Changing an antibody Fv against a putative lipoprotein

The starting design was an antibody Fv, a heavy and a light variable domain, with no reliably predicted position on its target, a putative lipoprotein from Pseudomonadota. All structures and binding effects described here came from computer prediction, not from laboratory measurement.

Target sequence, possibly a single domain: MRFTSIVAVCTSLILSGCGAWQAVSDTTVNATKAVFYKQVKVLNVDFKARDSLNPDEKQKPLSVVVRVYQLKDRKAFDTATYNDLLKNDKTVLAQDLLDSHGLVLNPGGAASLSQSMQADTQYVAVAVFFRDATIDANWRRVVAKKSLSADDPLKFELFDNELIAATDVPQERPNK

Starting design: VH: EVQLQESGPSLVKPSQTLSLTCSVTGVKVSERRMNWIRKFPGNKFEYMGYINPLGVPVYNPSLKSRISFTRDTSKNQFYLKLNSVTTEDTATYYCAINSFKIWGAGTTVTVSS VL: DVVMTQSPVSLPVSLGDQASISCRSSQSLEDNPGNYLLHWFLQKPGQSPKLLIYKASNRASGVPDRFSGSGSGTDFTFKISRVEAEDLGVYFCFQSLYQPRTFGGGTKLEIK

Backbone model:
């Protein structure tokens, strides 16, 4: 049974009690830290591509460039255009960019990234530079560091011109 | 070469279930987002929704209570079921791949008693 | 739903004329700066729709350069610099930013 997508709203927030607010908050924070204290020290990301990856006009599958960023803030990445990131990512991401790594993913292939997690990282961002930038290409994704598992890698699948997190249920873009 | 072809009944009675098949060659339905679109008399299109490569459907909210998408990856087919049809469901139905560069030829369905 | 309003409904032209079609959306179609999820299709009689322009201004592969698109926000324009006989049919704008995705009402390009 597949679960519905848990978009970046998965519980990174800790609710505090009422009444003796400060005492309850301290106890709740300490208990939460104990439960989720296992920090992610290594960024592990797995990519898996289907055979139909990045097809050209004749439906021939092509390899694709994937970039993985560690960011202290996501706003510059979210507002960047495809061409900004393709051609000028270091300038566009500027002070938000803590680490950058590129790889090439072949049709039907797999690739993995294992990098030290930067101390100030708050977000991990992925951009895939699909050749055919059509009306529905889902080419980028941002994951909050707090939602990562120390035990399991972050997993993505690539189909055609789409990047899909393996744990997500793909959604239509909601009304803004 | 990628080709899509819709098939199904040309006439359906009100209150029945409309079932359509999109037969696909040249690509696998397990590797593409597959869409259903319909065109009403008078040149009005409605986007009905899609099924993603993982088999998870997303529907137009106006149809969500009546519609389902499924597929059979061994037959390379993508299916539409629309329950409780009325004469307002009379349209030409198209399937299309995620880029909308390749559409089926369309199949016209009339809902009439 | 986002309403897509095309004008004119019918556009009679002589061969060789410039044609211009307007599409207005009830909400901005800007996804991020400079990225407008507004697209143009042509449906010729007895044929399936054909994508001509995507993301406001990009020609789809194999589309002649006499076809162009422009615009931003809520106001978009599709142009043919010199109309040819094979260009006749019904043109539709389509937005893919908001759910449900919606089409314009169409503009019939016809010989006067």

Residues are numbered sequentially along each chain, not by an antibody scheme. Those marked heavy or light belong to the antibody, and the rest to the target. Each trial was compared with the parent, the best design up to that point.

In the first trial, light S96D in CDR-L3 ranked lower than the parent. It replaced a small hydroxyl side chain with a negatively charged one. Neither version settled into a trustworthy pose, so no contact could explain the difference, and the serine stayed.

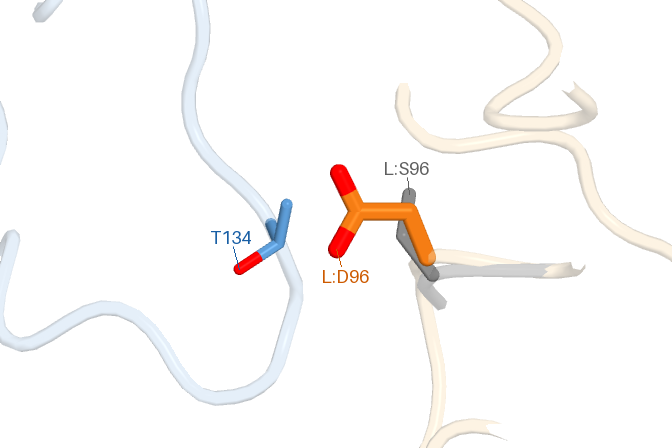
Light S96D near target T134, with the old binder laid onto the new pose, the old side chain gray, the new one orange and target residues blue. Each close-up shows one of several predicted models, with close polar atoms joined by dashes; a bond that most other predictions lack is treated as absent in the text.

Heavy S30D in CDR-H1 was superior by the score and became the parent. The antibody now had a defined placement, with heavy D30 forming a backbone hydrogen bond to R50, in a target loop. Such a bond does not require aspartate, but a negative charge near the arginine may have favored this arrangement.

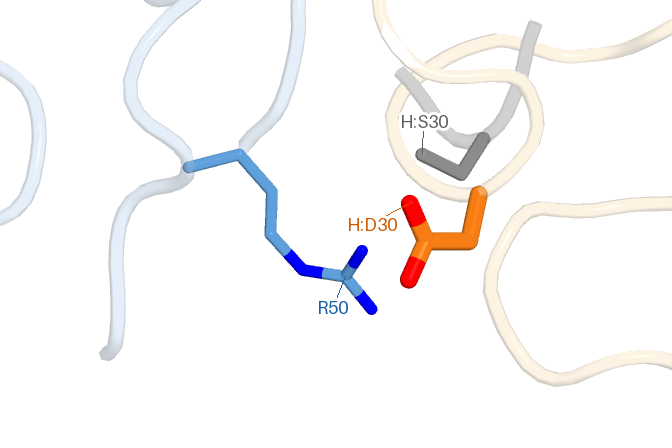
Heavy S30D with target R50.

With heavy S99Y in CDR-H3, the modelled interaction got much weaker. The serine had lain in light contact with T134, I135 and E162, whereas the tyrosine left the antibody without a dependable pose. There was probably too little room for an aromatic ring, and the change was dropped.

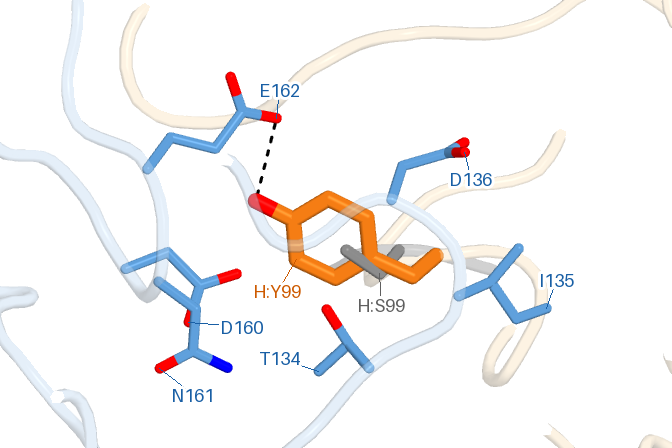
Heavy S99Y with target T134, I135, D136 and D160 to E162.

The pair heavy V56E + light K55N ranked higher, and both were carried forward. Heavy position 56, in CDR-H2, made no consistent contact with either side chain. In CDR-L2, light K55 had grazed T134, D136 and A137, and the shorter, neutral asparagine grazed A133, T134 and I135. Meanwhile heavy V58 lost its packing on P170, and light L97 lost its packing and backbone hydrogen bond with R173. These contacts did not account for the gain, and neither change could be credited alone.

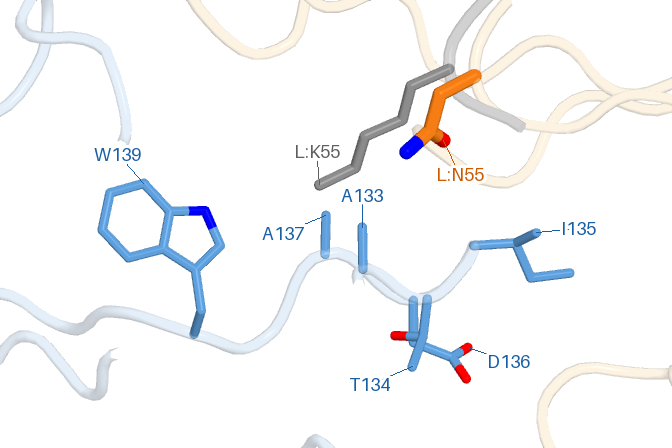
Light K55N with target A133 to A137 and W139.

Light N32K in CDR-L1 was far inferior by the score and was not kept. The asparagine had only brushed D78, A80 and R140. The lysine packed against D78 but brought its positive charge close to R140, and the pose shifted, with heavy S99 now resting on I135. In this setting, repulsion from the arginine may have outweighed the added packing.

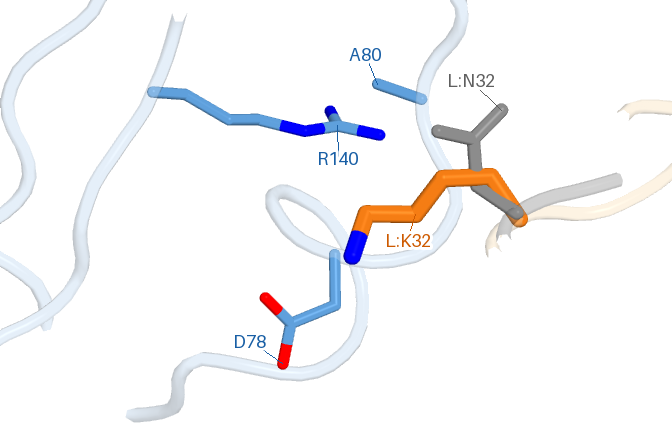
Light N32K with target D78, A80 and R140.

Light Y54L, in the framework just before CDR-L2, made the modelled interaction stronger and gave a new parent. Tyrosine had rested on A133, while leucine reached both A133 and T134. Heavy S99 also gained a hydrogen bond to the backbone of I135. The smaller hydrophobic side chain plausibly let this target loop sit more snugly against both chains.

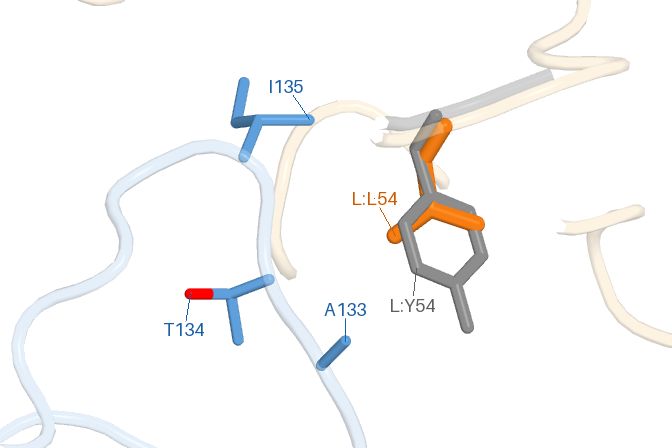
Light Y54L with target A133, T134 and I135.

Light P33A in CDR-L1 ranked lower, so the proline remained. Its ring had packed against T79 in a target helix, whereas alanine only skimmed T79, A80, T81 and R140. Among the losses elsewhere were the salt bridge from light D31 to R173 and the backbone hydrogen bond from heavy P53 to R50. New contacts with S52, Q59 and I135 did not compensate. Proline probably supplied both a packing surface and a stiffer loop.

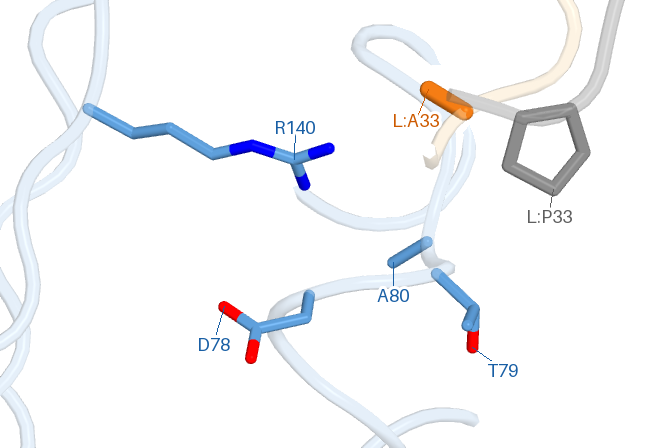
Light P33A with target D78, T79, A80 and R140.

Light L37Y, also in CDR-L1, was inferior by the score and was set aside. Both side chains packed against A137. The variant even added contacts, from light D31 to R173, light N32 to the backbone of D78, and light L51 to I135, so the interface offered no clear reason for the decline.

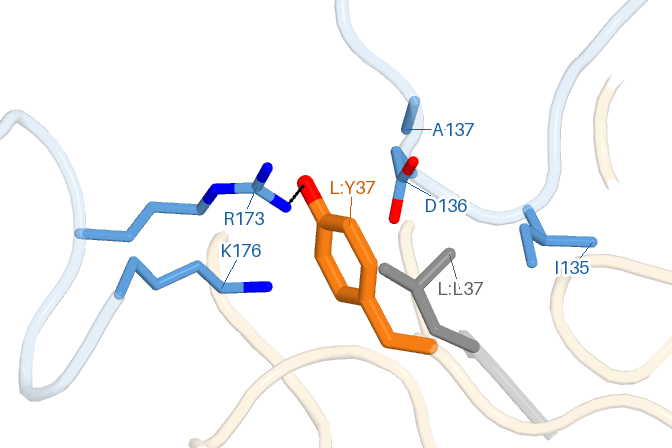
Light L37Y with target I135, D136, A137, R173 and K176.

Heavy E31Y in CDR-H1 ranked far lower and was discarded. The glutamate had lain along R50, D51 and S52 and hydrogen bonded with S52, despite the nearby negative charge of D51. Tyrosine kept only the packing on R50. Heavy D30 and heavy P53 lost their backbone hydrogen bonds to R50, and heavy L54 left E157. Gains elsewhere included a salt bridge from heavy R32 to D160, but the glutamate appeared to support a more valuable network.

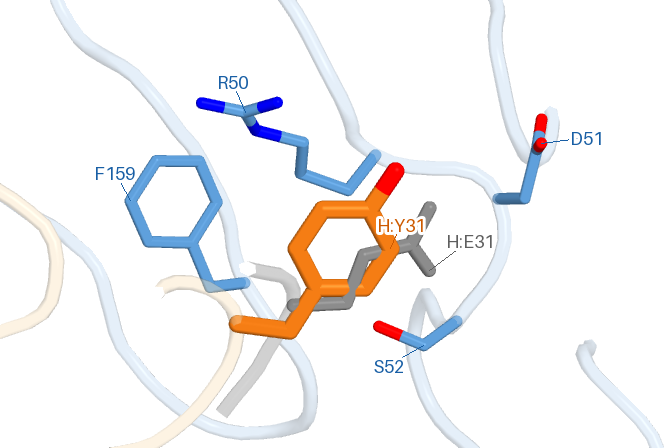
Heavy E31Y with target R50, D51, S52 and F159.

The modelled interaction became much weaker with heavy R33V in CDR-H1, and the arginine was retained. It had packed against D136 and formed salt bridges with D136 and E162. With valine, which is short and uncharged, no reliable pose remained. This suggested that a long, positive side chain between these acids anchored the antibody.

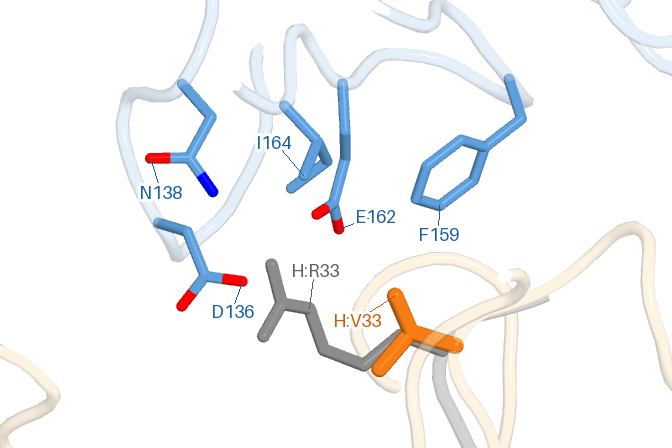
Heavy R33V with target D136, N138, F159, E162 and I164.

Heavy D30Y was markedly inferior by the score, leaving the parent unchanged. The backbone hydrogen bond to R50 survived, heavy R32 gained the salt bridge to D160, and light S96 lost its packing on I135. These shifts explained little. Since aspartate had now outranked both serine and tyrosine, its charge may have mattered, although it formed no salt bridge.

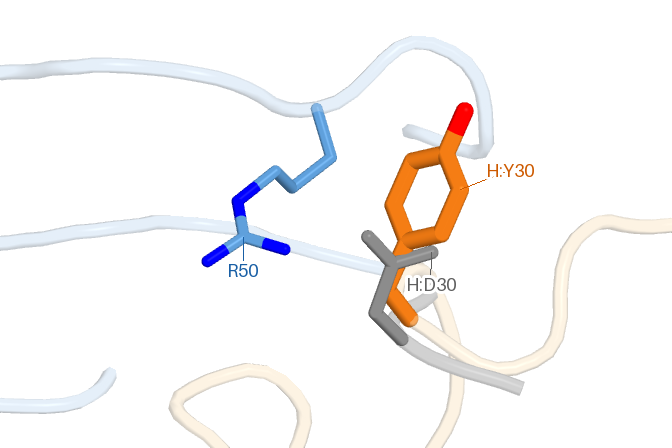
Heavy D30Y with target R50.

Heavy P53Q in CDR-H2 ranked much lower and was rejected. Proline had packed against F159 and made a backbone hydrogen bond to R50. Glutamine kept F159, reached I164 and hydrogen bonded to E162, and other residues gained contacts with D136, F159 and D160. However, the bond to R50 disappeared, as did the backbone bonds from heavy D30 to R50 and heavy E31 to S52. The compact, rigid proline probably helped hold both heavy loops against that stretch of the target.

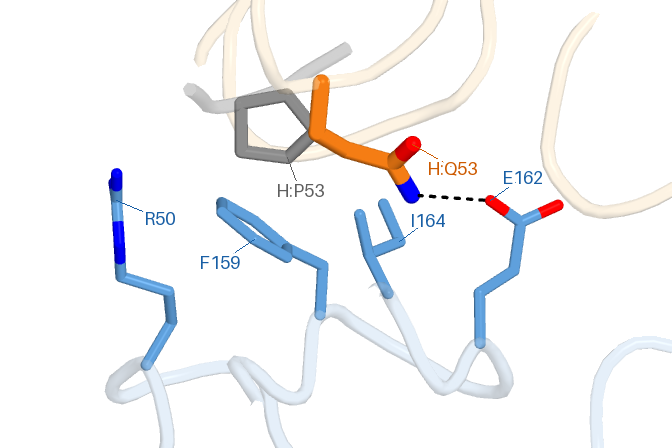
Heavy P53Q with target R50, F159, E162 and I164.

Heavy S99V greatly weakened the modelled interaction, and the serine was kept. It had packed against T134 and hydrogen bonded to the backbone of I135. Valine packed against both but had no hydroxyl for that bond, and heavy P53 also lost its bond to R50. New salt bridges, from heavy R32 to D160 and heavy K101 to D132, did not make up the difference. Taken with the tyrosine result, this pointed to a need for a small polar residue.

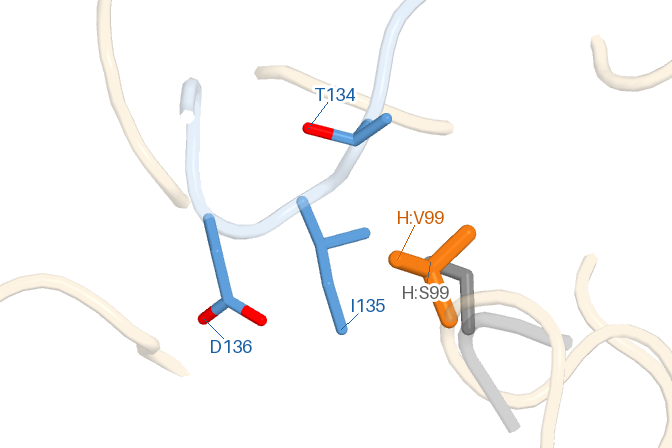
Heavy S99V with target T134, I135 and D136.

The combination heavy G55D + light N32K + light L97E + light Q99L was superior by the score and became the parent. Heavy position 55, in CDR-H2, had no stable contact before or after. In CDR-L3, light L97 had only skimmed R173, N175 and K176, whereas glutamate formed salt bridges with R173 and K176. Light L99 kept the glutamine's packing on K176 but lost its packing and backbone hydrogen bond with N175.

Light N32 had grazed D78, W139 and R140. The lysine again packed against D78 and lay near a positive charge, now R74, but this time it formed a salt bridge with E172. Elsewhere, light D31 paired with K176, light P33 reached D78 and heavy V58 reached N175, while light S96 lost its packing on I135. Better charge matching with the target's C-terminal tail was a plausible explanation, though no single change was isolated. Light N32K had ranked far lower alone on an earlier parent, so its effect may have depended on its surroundings.

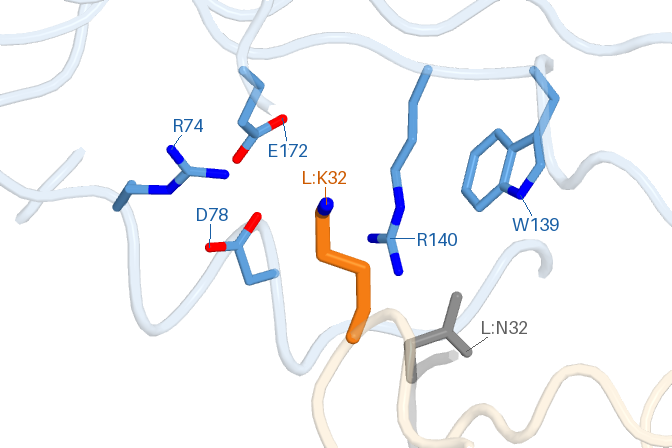
Light N32K with target R74, D78, W139, R140 and E172.

That design was the best overall. It ranked far higher than the start and had a confidently predicted interface, carrying heavy S30D + G55D + V56E and light N32K + Y54L + K55N + L97E + Q99L.

Final design: VH: EVQLQESGPSLVKPSQTLSLTCSVTGVKVDERRMNWIRKFPGNKFEYMGYINPLDEPVYNPSLKSRISFTRDTSKNQFYLKLNSVTTEDTATYYCAINSFKIWGAGTTVTVSS VL: DVVMTQSPVSLPVSLGDQASISCRSSQSLEDKPGNYLLHWFLQKPGQSPKLLILNASNRASGVPDRFSGSGSGTDFTFKISRVEAEDLGVYFCFQSEYLPRTFGGGTKLEIK

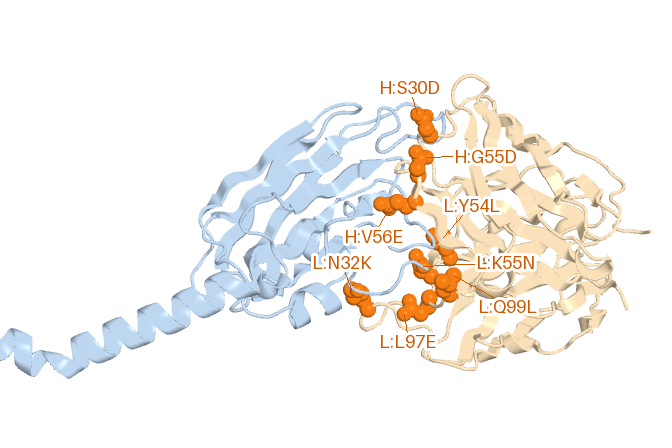
The whole final complex, with the target pale blue, the binder pale orange and side chains that differ from the start as orange spheres.

On this target, the predictions favored a long positive side chain, heavy R33, between D136 and E162. Along R50 to S52, they favored acidic heavy D30 and heavy E31, with heavy P53 bonding to R50 and packing on F159. The A133 to A137 loop suited small or moderate side chains: serine at heavy 99 and light 96 to hydrogen bond with the I135 backbone, and leucine at light 54 and light 37 for packing. Light P33 suited the helix at D78 and T79. The basic tail residues R173 and K176 were matched by acidic light D31 and light E97, although the glutamate was tested only in combination.

The predictions disfavored tyrosine at heavy 30, 31 and 99 and light 37 and 54, valine at heavy 33 and 99, and the replacements tried for heavy P53 and light P33. They also argued against a lysine near R140 without a salt-bridge partner, and against trading backbone hydrogen bonds with R50, S52 or I135 for extra contacts elsewhere.